# Substitutions in a nanobody directed against a putative viral peptidase

The target is a putative peptidase from a viral metagenome, or possibly one domain of it.

Target sequence: MSLKREEFACKGKDCCGGQVILDSIFFAMLSRARVMADVPFVINSGYRCPKHNFKEGSTSLNHVSGRAADIKAEDNYTRGRILFGLYRTGFTRVGISKEKGFIHCDTMDEMESCWLY

Starting nanobody, numbered sequentially along the chain: EVQLVESGGGLVQAGGSLRLSCVASGITLSDYYNAWYRQPPGNERDWVATIALDQTAYADSVKGRFTVSRDNAKNTLYLQMNSLEPEDTATYYCWDNKAQIWGQGTLVTVSS

This is the structural model for those sequences.
Amino acid sequence: MSLKREEFACKGKDCCGGQVILDSIFFAMLSRARVMADVPFVINSGYRCPKHNFKEGSTSLNHVSGRAADIKAEDNYTRGRILFGLYRTGFTRVGISKEKGFIHCDTMDEMESCWLY
Amino acid sequence: EVQLVESGGGLVQAGGSLRLSCVASGITLSDYYNAWYRQPPGNERDWVATIALDQTAYADSVKGRFTVSRDNAKNTLYLQMNSLEPEDTATYYCWDNKAQIWGQGTLVTVSS
């Protein structure tokens, strides 16, 4: 299960028609993280075009920059494996939503952080 | 002082072409995200095209007709607009994500 660029395409309707902007360093890091985690990475959200990002109510630009992804994480085991993979490959910015069942990661040039939604 | 200055707007007949420029000063245009937006008369500002990491994305309404590009040596963002339609009439703005600033805008009017 190697990650493919198409899995990060914008999922909005009436915006960009499913286009993708994806930073190559971010993609390489996330691909390595997936190998380390040894569980499937289901990409709930990757690139968001500005129109879709605005409709989602987000003022954050990490998904618009192609340097972020939300990974499905609905159980404790999967969450633990994903977090292990992310940190082992050098991710320093991670957000966790238990309620919505995902882990966010990005390579934005911002303060290192782990946050809860 | 940080500025973005758009130019190249004007009056053009439907089917025509224009090239817009956006020159940045006080900042270096980012590899992260630069974009063109447009505001049609009486409407809200709407996204047109993005360039980031030498990748591009376009709103459905302009895909195949518009091309965004960047010349880092000239610190300039471009929008090539071909096959213009009356619905493309708007004030066009450039946006820099890093500085979170807009340009002043350049008016494009497309006549039938």
């Amino acid at each position: 299960m190697s990650l493919k660029r198409e899995e990060f395409a914008c999922k909005g309707k009436d915006c960009c028609g499913g286009q993708v902007i994806l930073d190559s360093i971010f993609f390489a890091m996330l691909s390595r993280a997936r190998v380390m985690a040894d569980v499937p990475f289901v990409i709930n959200s990757g690139y968001r075009c500005p129109k879709h990002n605005f409709k989602e109510g987000s003022t954050s630009l990490n998904h618009v920059s192609g340097r972020a992804a939300d990974i499905k994480a609905e159980d404790n085991y999967t969450r633990g494996r994903i977090l292990f993979g992310l940190y082992r490959t050098g991710f320093t910015r991670v957000g966790i939503s238990k309620e919505k069942g995902f882990i966010h990661c990005d390579t934005m040039d911002e303060m290192e952080s782990c946050w809860l939604y | 002082e940080v500025q973005l200055v758009e130019s190249g707007g004007g009056l053009v007949q439907a089917g025509g072409s224009l090239r817009l420029s956006c020159v940045a000063s006080g900042i270096t245009l980012s590899d992260y995200y630069n974009a063109w937006y447009r505001q049609p008369p009486g409407n809200e500002r709407d996204w047109v095209a993005t360039i980031a990491l030498d990748q591009t994305a376009y709103a459905d309404s302009v895909k195949g007709r518009f091309t965004v590009s960047r010349d880092n040596a000239k610190n300039t963002l471009y929008l090539q607009m071909n096959s213009l339609e009356p619905e493309d009439t708007a004030t066009y703005y450039c946006w820099d994500n890093k500085a979170q600033i807009w340009g002043q805008g350049t008016l494009v009017t497309v006549s039938s």

All structures and binding outcomes described here come from computation, and none has been measured.

## Round 1: Y to K at position 32 and Y to F at position 33

Both substitutions fall in the binder's CDR1, where Y32 lies against target R67 and Y33 against target V64. With the pair, predicted binding improves, and this variant becomes the baseline, the best design so far.

F33 keeps V64 and adds target S65, while K32 puts a positive charge near the like-charged R67. Binder N97 loses contact with target L61. Removing a hydroxyl beside a valine plausibly outweighs the repulsion, but the two effects are not separated.

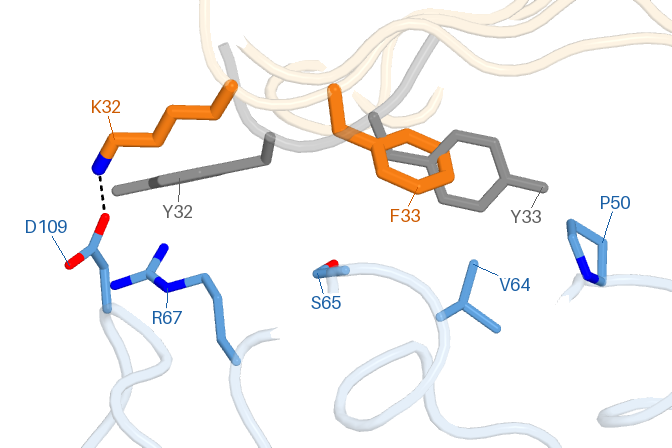
Y to K at position 32 and Y to F at position 33 near target V64, S65 and R67, with old side chains gray, new ones orange and target residues blue. The close-ups each come from a single predicted structure, whose polar contacts are dashed; the description keeps to bonds found in a majority of the models.

## Round 2: Y to H at position 58

Y58, in CDR2, hydrogen-bonds through its backbone to target Q19. The binder with histidine here is expected to bind far less avidly than the baseline, so Y58 stays.

The backbone bond survives, although binder T50 loses its packing on target I21. These contacts hardly explain so large a drop; a larger, less polar ring may help hold CDR2 in shape.

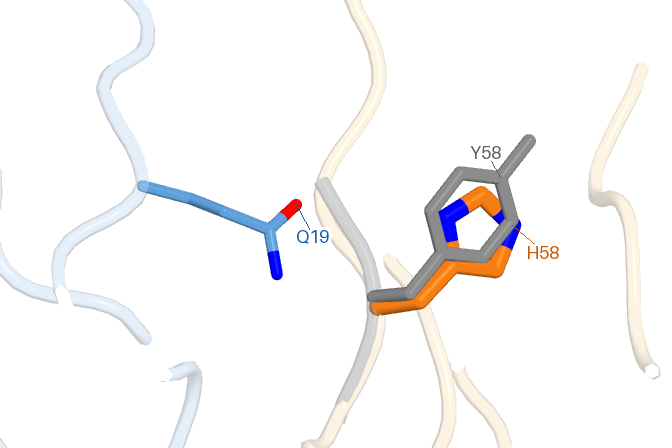
Y to H at position 58, with target Q19.

## Round 3: A to S at position 57

The methyl group of A57, also in CDR2, rests on Q19 and I21 in a target loop. If serine is introduced, the computed verdict is severe impairment, and alanine is retained.

The variant cannot be placed reliably on the target. A likely reason is that the added hydroxyl enters a snug, partly nonpolar site without a partner to compensate for the water it sheds.

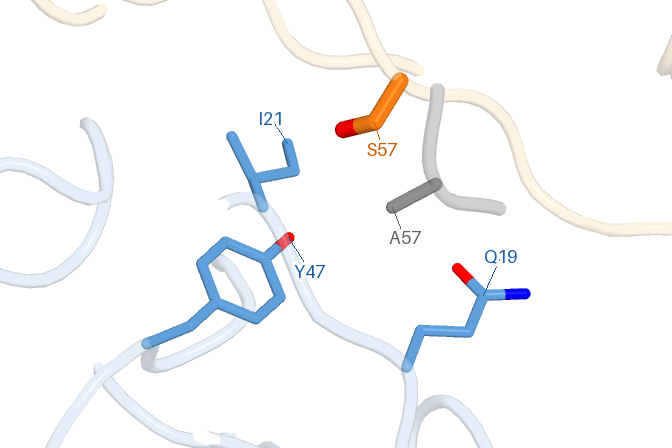
A to S at position 57, with target Q19, I21 and Y47.

## Round 4: T to D at position 50

T50 of CDR2 touches the same target I21. Introducing aspartate sharply decreases predicted affinity, and the substitution is discarded.

No dependable binding geometry emerges. Burying a carboxylate against an isoleucine is costly, which probably accounts for the loss.

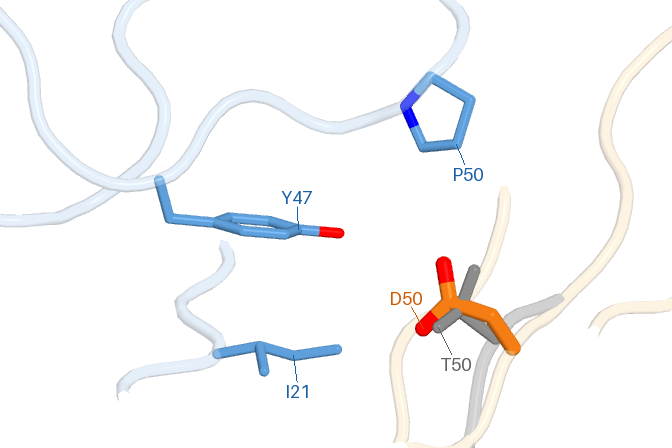
T to D at position 50, overlaid on the earlier design's pose, with target I21, Y47 and P50.

## Round 5: T to H at position 50

Histidine now replaces the same threonine, whose contact is with target I21. The model output is improved binding, and H50 enters the baseline.

The imidazole keeps I21, extends to target Y47 and P50, and hydrogen-bonds to Y47. Binder N97 also regains target L61. This site appears to suit a ring that can be buried uncharged and still satisfy a polar partner.

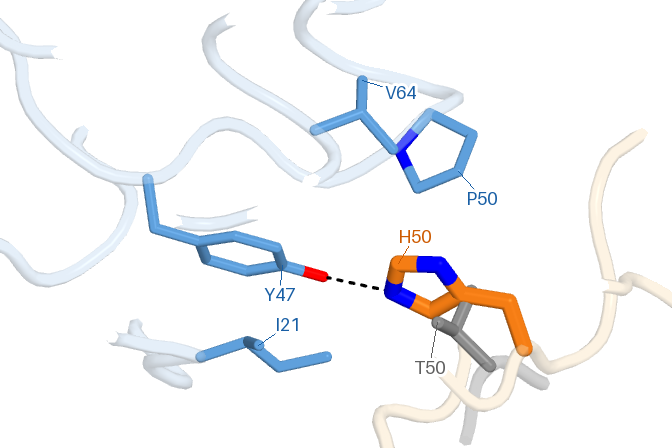
T to H at position 50, with target I21, Y47, P50 and V64.

## Round 6: A to G at position 57

In the current baseline, A57 contacts target Q19, I21 and Y47. With glycine, predicted binding weakens greatly, so the baseline stands.

The position of the binder becomes uncertain. Glycine removes the methyl group and loosens the backbone, and either effect could unsettle CDR2. Together with serine, it suggests that smallness alone is insufficient here.

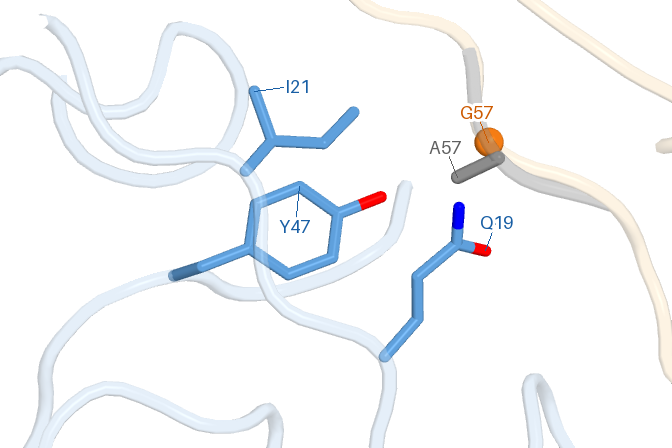
A to G at position 57, with target Q19, I21 and Y47.

## Round 7: N to S at position 97

N97, in CDR3, leans on L61 in a target helix. The binder with serine is predicted to bind more avidly than the baseline, and S97 is carried forward.

The shorter side chain only grazes L61, so added contact does not explain the gain. Withdrawing a polar amide from a leucine surface may be the benefit.

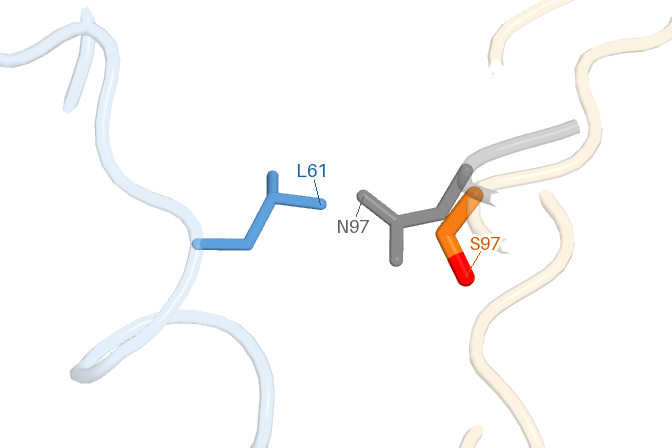
N to S at position 97, with target L61.

## Round 8: T to I at position 28

T28 lies in CDR1 and makes no persistent contact with the target. If isoleucine is introduced, the modelled verdict is essentially no change, and threonine remains.

I28 likewise stays clear of the target, so its extra hydrophobic surface presumably has nothing to bind.

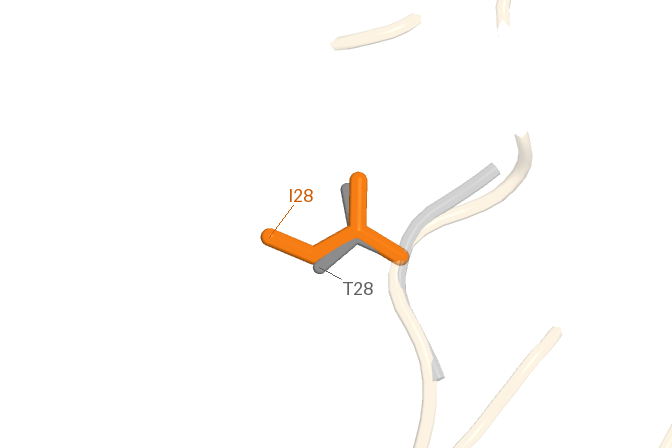
T to I at position 28, with no target residue near enough to be drawn.

## Round 9: K to L at position 32

By this stage, binder K32 has no consistent partner on the target. Introducing leucine leaves predicted affinity about the same, and the baseline keeps K32.

L32 does reach target L61 and M108, both chemically suitable neighbours. These contacts may be too peripheral to matter much: additional packing need not yield a better design.

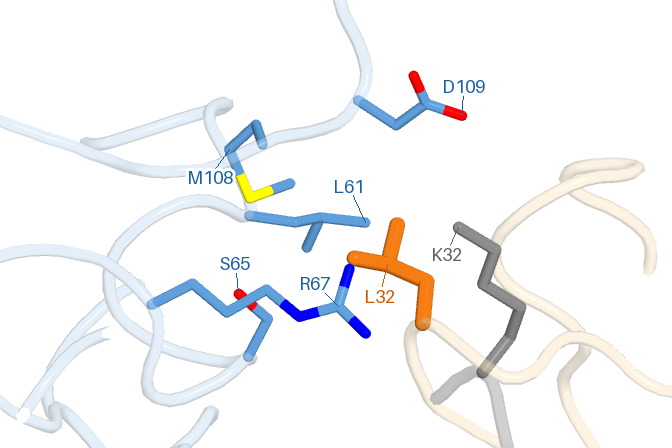
K to L at position 32, with target L61, R67 and M108.

## Round 10: Q to W at position 55

Q55, in CDR2, packs against target I21 and hydrogen-bonds to target R5 and the backbone of target L22. The model output for tryptophan is heavily impaired binding, so glutamine is kept.

The prediction no longer settles on an arrangement for the complex. A slender amide can both donate and accept hydrogen bonds, whereas the bulky indole probably cannot serve both partners or fit between them.

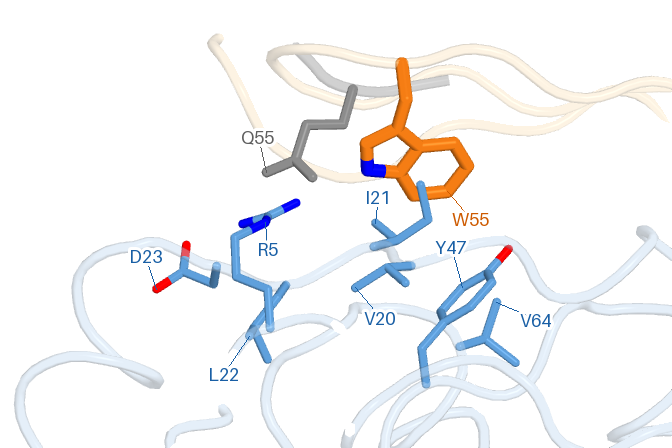
Q to W at position 55, with target R5, I21 and L22.

## Round 11: A to N at position 57 and Y to F at position 58

Binder A57 sits against target Q19 and I21, and the backbone of binder Y58 bonds to Q19. With both substitutions, computed binding weakens drastically, and neither is adopted.

The variant has no well-defined placement. Asparagine is the likelier cause, given the earlier results at position 57, but a contribution from F58 cannot be excluded.

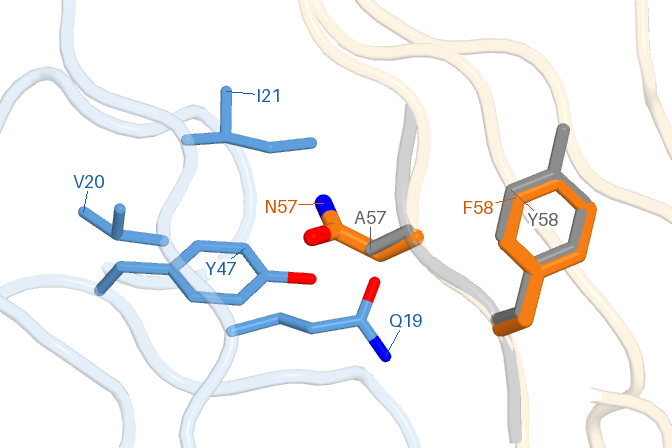
A to N at position 57 and Y to F at position 58, overlaid on the earlier design's pose, with target Q19, I21 and Y47.

## Round 12: A to F at position 57

Phenylalanine alone replaces A57, the methyl group touching target Q19 and I21. This binder is expected to bind much less avidly than the baseline, which is retained.

Again the complex is poorly determined. The ring is nonpolar but probably too large. With smaller, more polar and bulkier replacements all faring badly, the site appears closely matched to alanine.

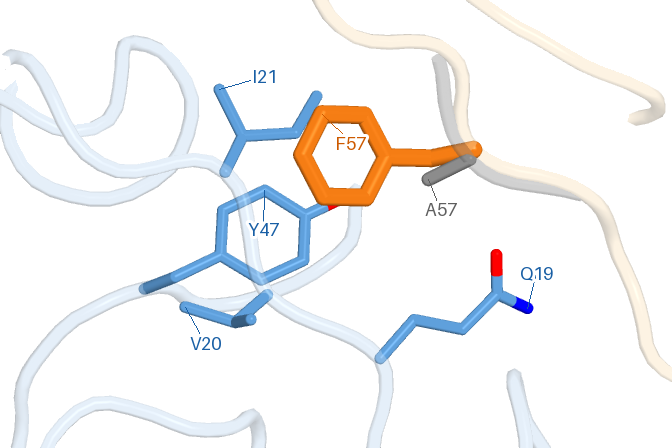
A to F at position 57, overlaid on the earlier design's pose, with target Q19, I21 and Y47.

## Round 13: H to F at position 50, L to V at 53, Q to V at 55 and A to S at 57

All four positions belong to CDR2. H50 contacts target I21, Y47 and P50, and L53 lies on target D23. Q55 engages target R5, I21 and L22, while A57 touches target Q19 and I21. If all four substitutions are introduced, the predicted verdict is major impairment, and the set is rejected.

No credible pose is found. S57 was already damaging alone, and neither F50 nor V55 can make the side-chain hydrogen bonds of its predecessor. The result cannot apportion the loss among the four.

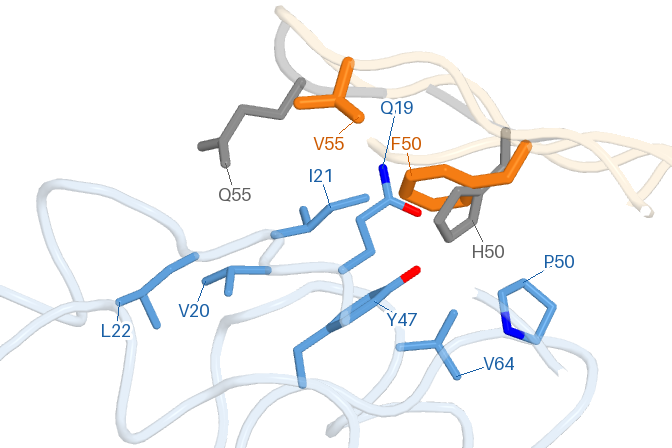
H to F at position 50 and Q to V at position 55, with target I21, L22, Y47 and P50.

## Round 14: F to G at position 33

Binder F33 now covers target L61 and V64. Introducing glycine leaves modelled affinity roughly unchanged, and F33 stays in the baseline.

G33 has no lasting target contact, but other binder residues shift: H50 reaches target V64, Q100 reaches target L61, and W47 reaches target K51. Binder D60 loses its packing on target C15. Neighbours seem to compensate for the missing ring, making this position more forgiving than its contacts imply.

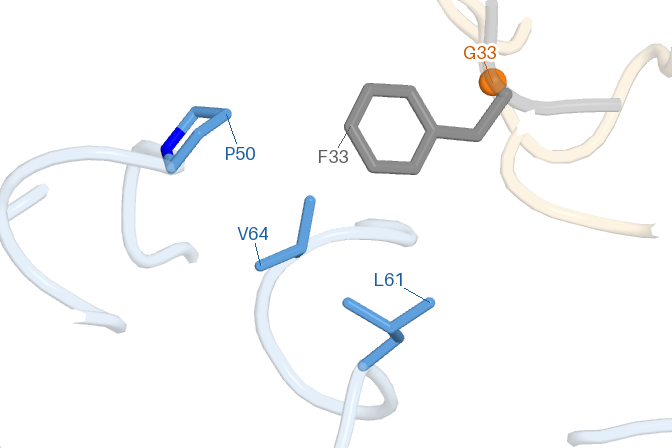
F to G at position 33, with target P50, L61 and V64.

## Round 15: D to K at position 31, K to L at 32, L to Q at 53 and Y to W at 58

In CDR1, neither D31 nor K32 holds a regular target contact. In CDR2, L53 lies on target D23, and Y58 makes its backbone bond to target Q19. The model output for the combination is improved binding, and all four substitutions join the baseline.

Q53 contacts target I21, D23 and R67 and hydrogen-bonds to the backbone of target S65. W58 preserves the bond to Q19 and adds packing against it. L32 meets target S65 and M108, while K31 remains off the interface. Elsewhere, binder A52 gains S65, and binder K63 loses its bond to the backbone of target C16.

An amide plausibly suits the charged surroundings of D23 and R67 better than leucine, and the larger W58 ring may also help. L32 was neutral alone, and no single substitution can be credited with the gain.

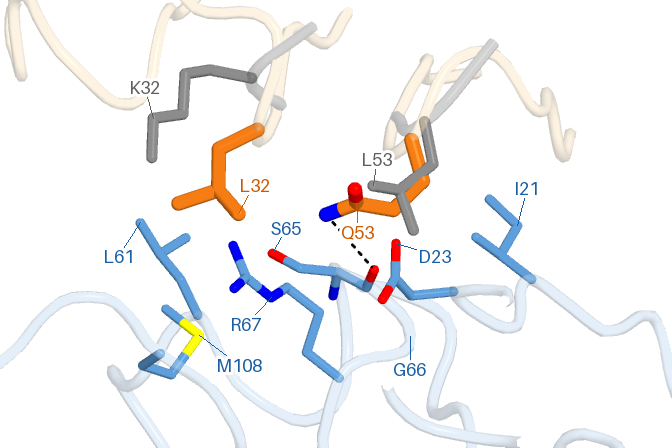
L to Q at position 53 and K to L at position 32, with target I21, D23, S65, R67 and M108.

## Round 16: F to P at position 33, A to L at 52, Q to S at 53 and T to V at 56

Binder F33 packs against target P50, L61 and V64, and binder A52 against target I21 and S65. Q53 spans target I21, D23, S65 and R67, whereas T56 only brushes target Q19 and I21. With these substitutions, predicted binding weakens, and the baseline is unchanged.

P33 touches V64 and S65, L52 keeps only I21, S53 loses touch with the target, and V56 remains marginal. Binder L32 and W95 also lose their target contacts. A new salt bridge between binder D46 and target K51 apparently does not compensate. Losing the reach of Q53 is a plausible cause, though it is not isolated.

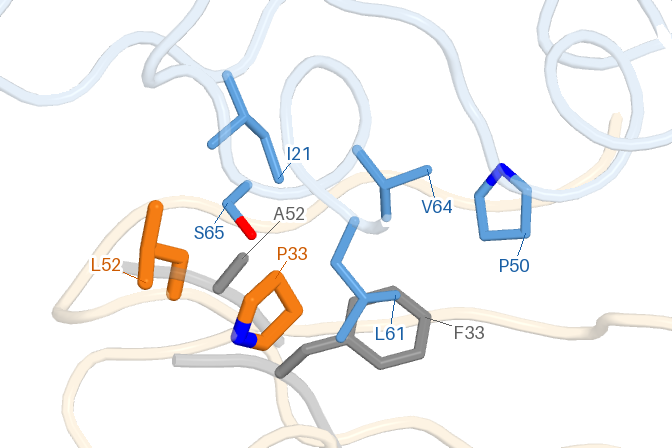
F to P at position 33 and A to L at position 52, with target I21, P50, L61, V64 and S65.

## The resulting design

The best design is that of round 15, which carries K31, L32, F33, H50, Q53, W58 and S97. It is predicted to bind far better than the starting nanobody, with a confidently modelled interface.

Final sequence: EVQLVESGGGLVQAGGSLRLSCVASGITLSKLFNAWYRQPPGNERDWVAHIAQDQTAWADSVKGRFTVSRDNAKNTLYLQMNSLEPEDTATYYCWDSKAQIWGQGTLVTVSS

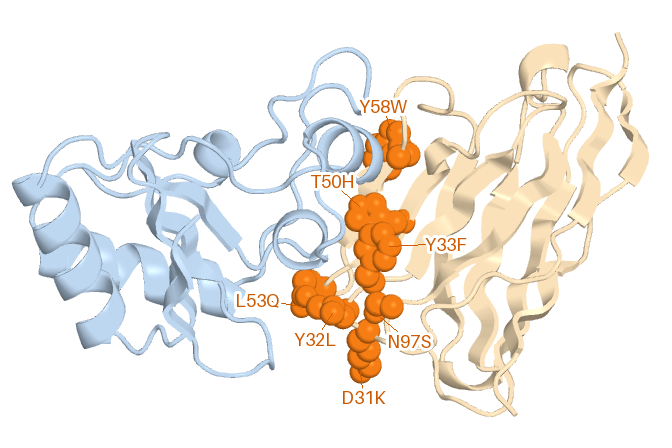
The whole final complex, with the target pale blue, the binder pale orange and the side chains that differ from the start as orange spheres.

## What the target asks of a binder

The predictions favor an interface centred on CDR2, fitted around target Q19, I21 and Y47. They favor alanine at binder position 57, histidine at 50 to pack and bond with target Y47, and glutamine at 55 to bridge target R5 and L22. A large aromatic at 58 and glutamine at 53 also appear suitable, although W58 and Q53 were tested only in combination. Framework W47 and D60, never varied, contact the target around C15 and C16, with W47 extending to C49 and P50.

The nonpolar patch of target L61, V64 and M108 is covered by binder L32, F33 and W95. It appears tolerant of changes at binder positions 32 and 33, and favors serine over asparagine at 97.

The predictions argue against every tested replacement of A57, and against aspartate at 50, tryptophan at 55 and histidine at 58. Extra hydrophobic bulk away from the target, as at binder position 28, brings no expected benefit.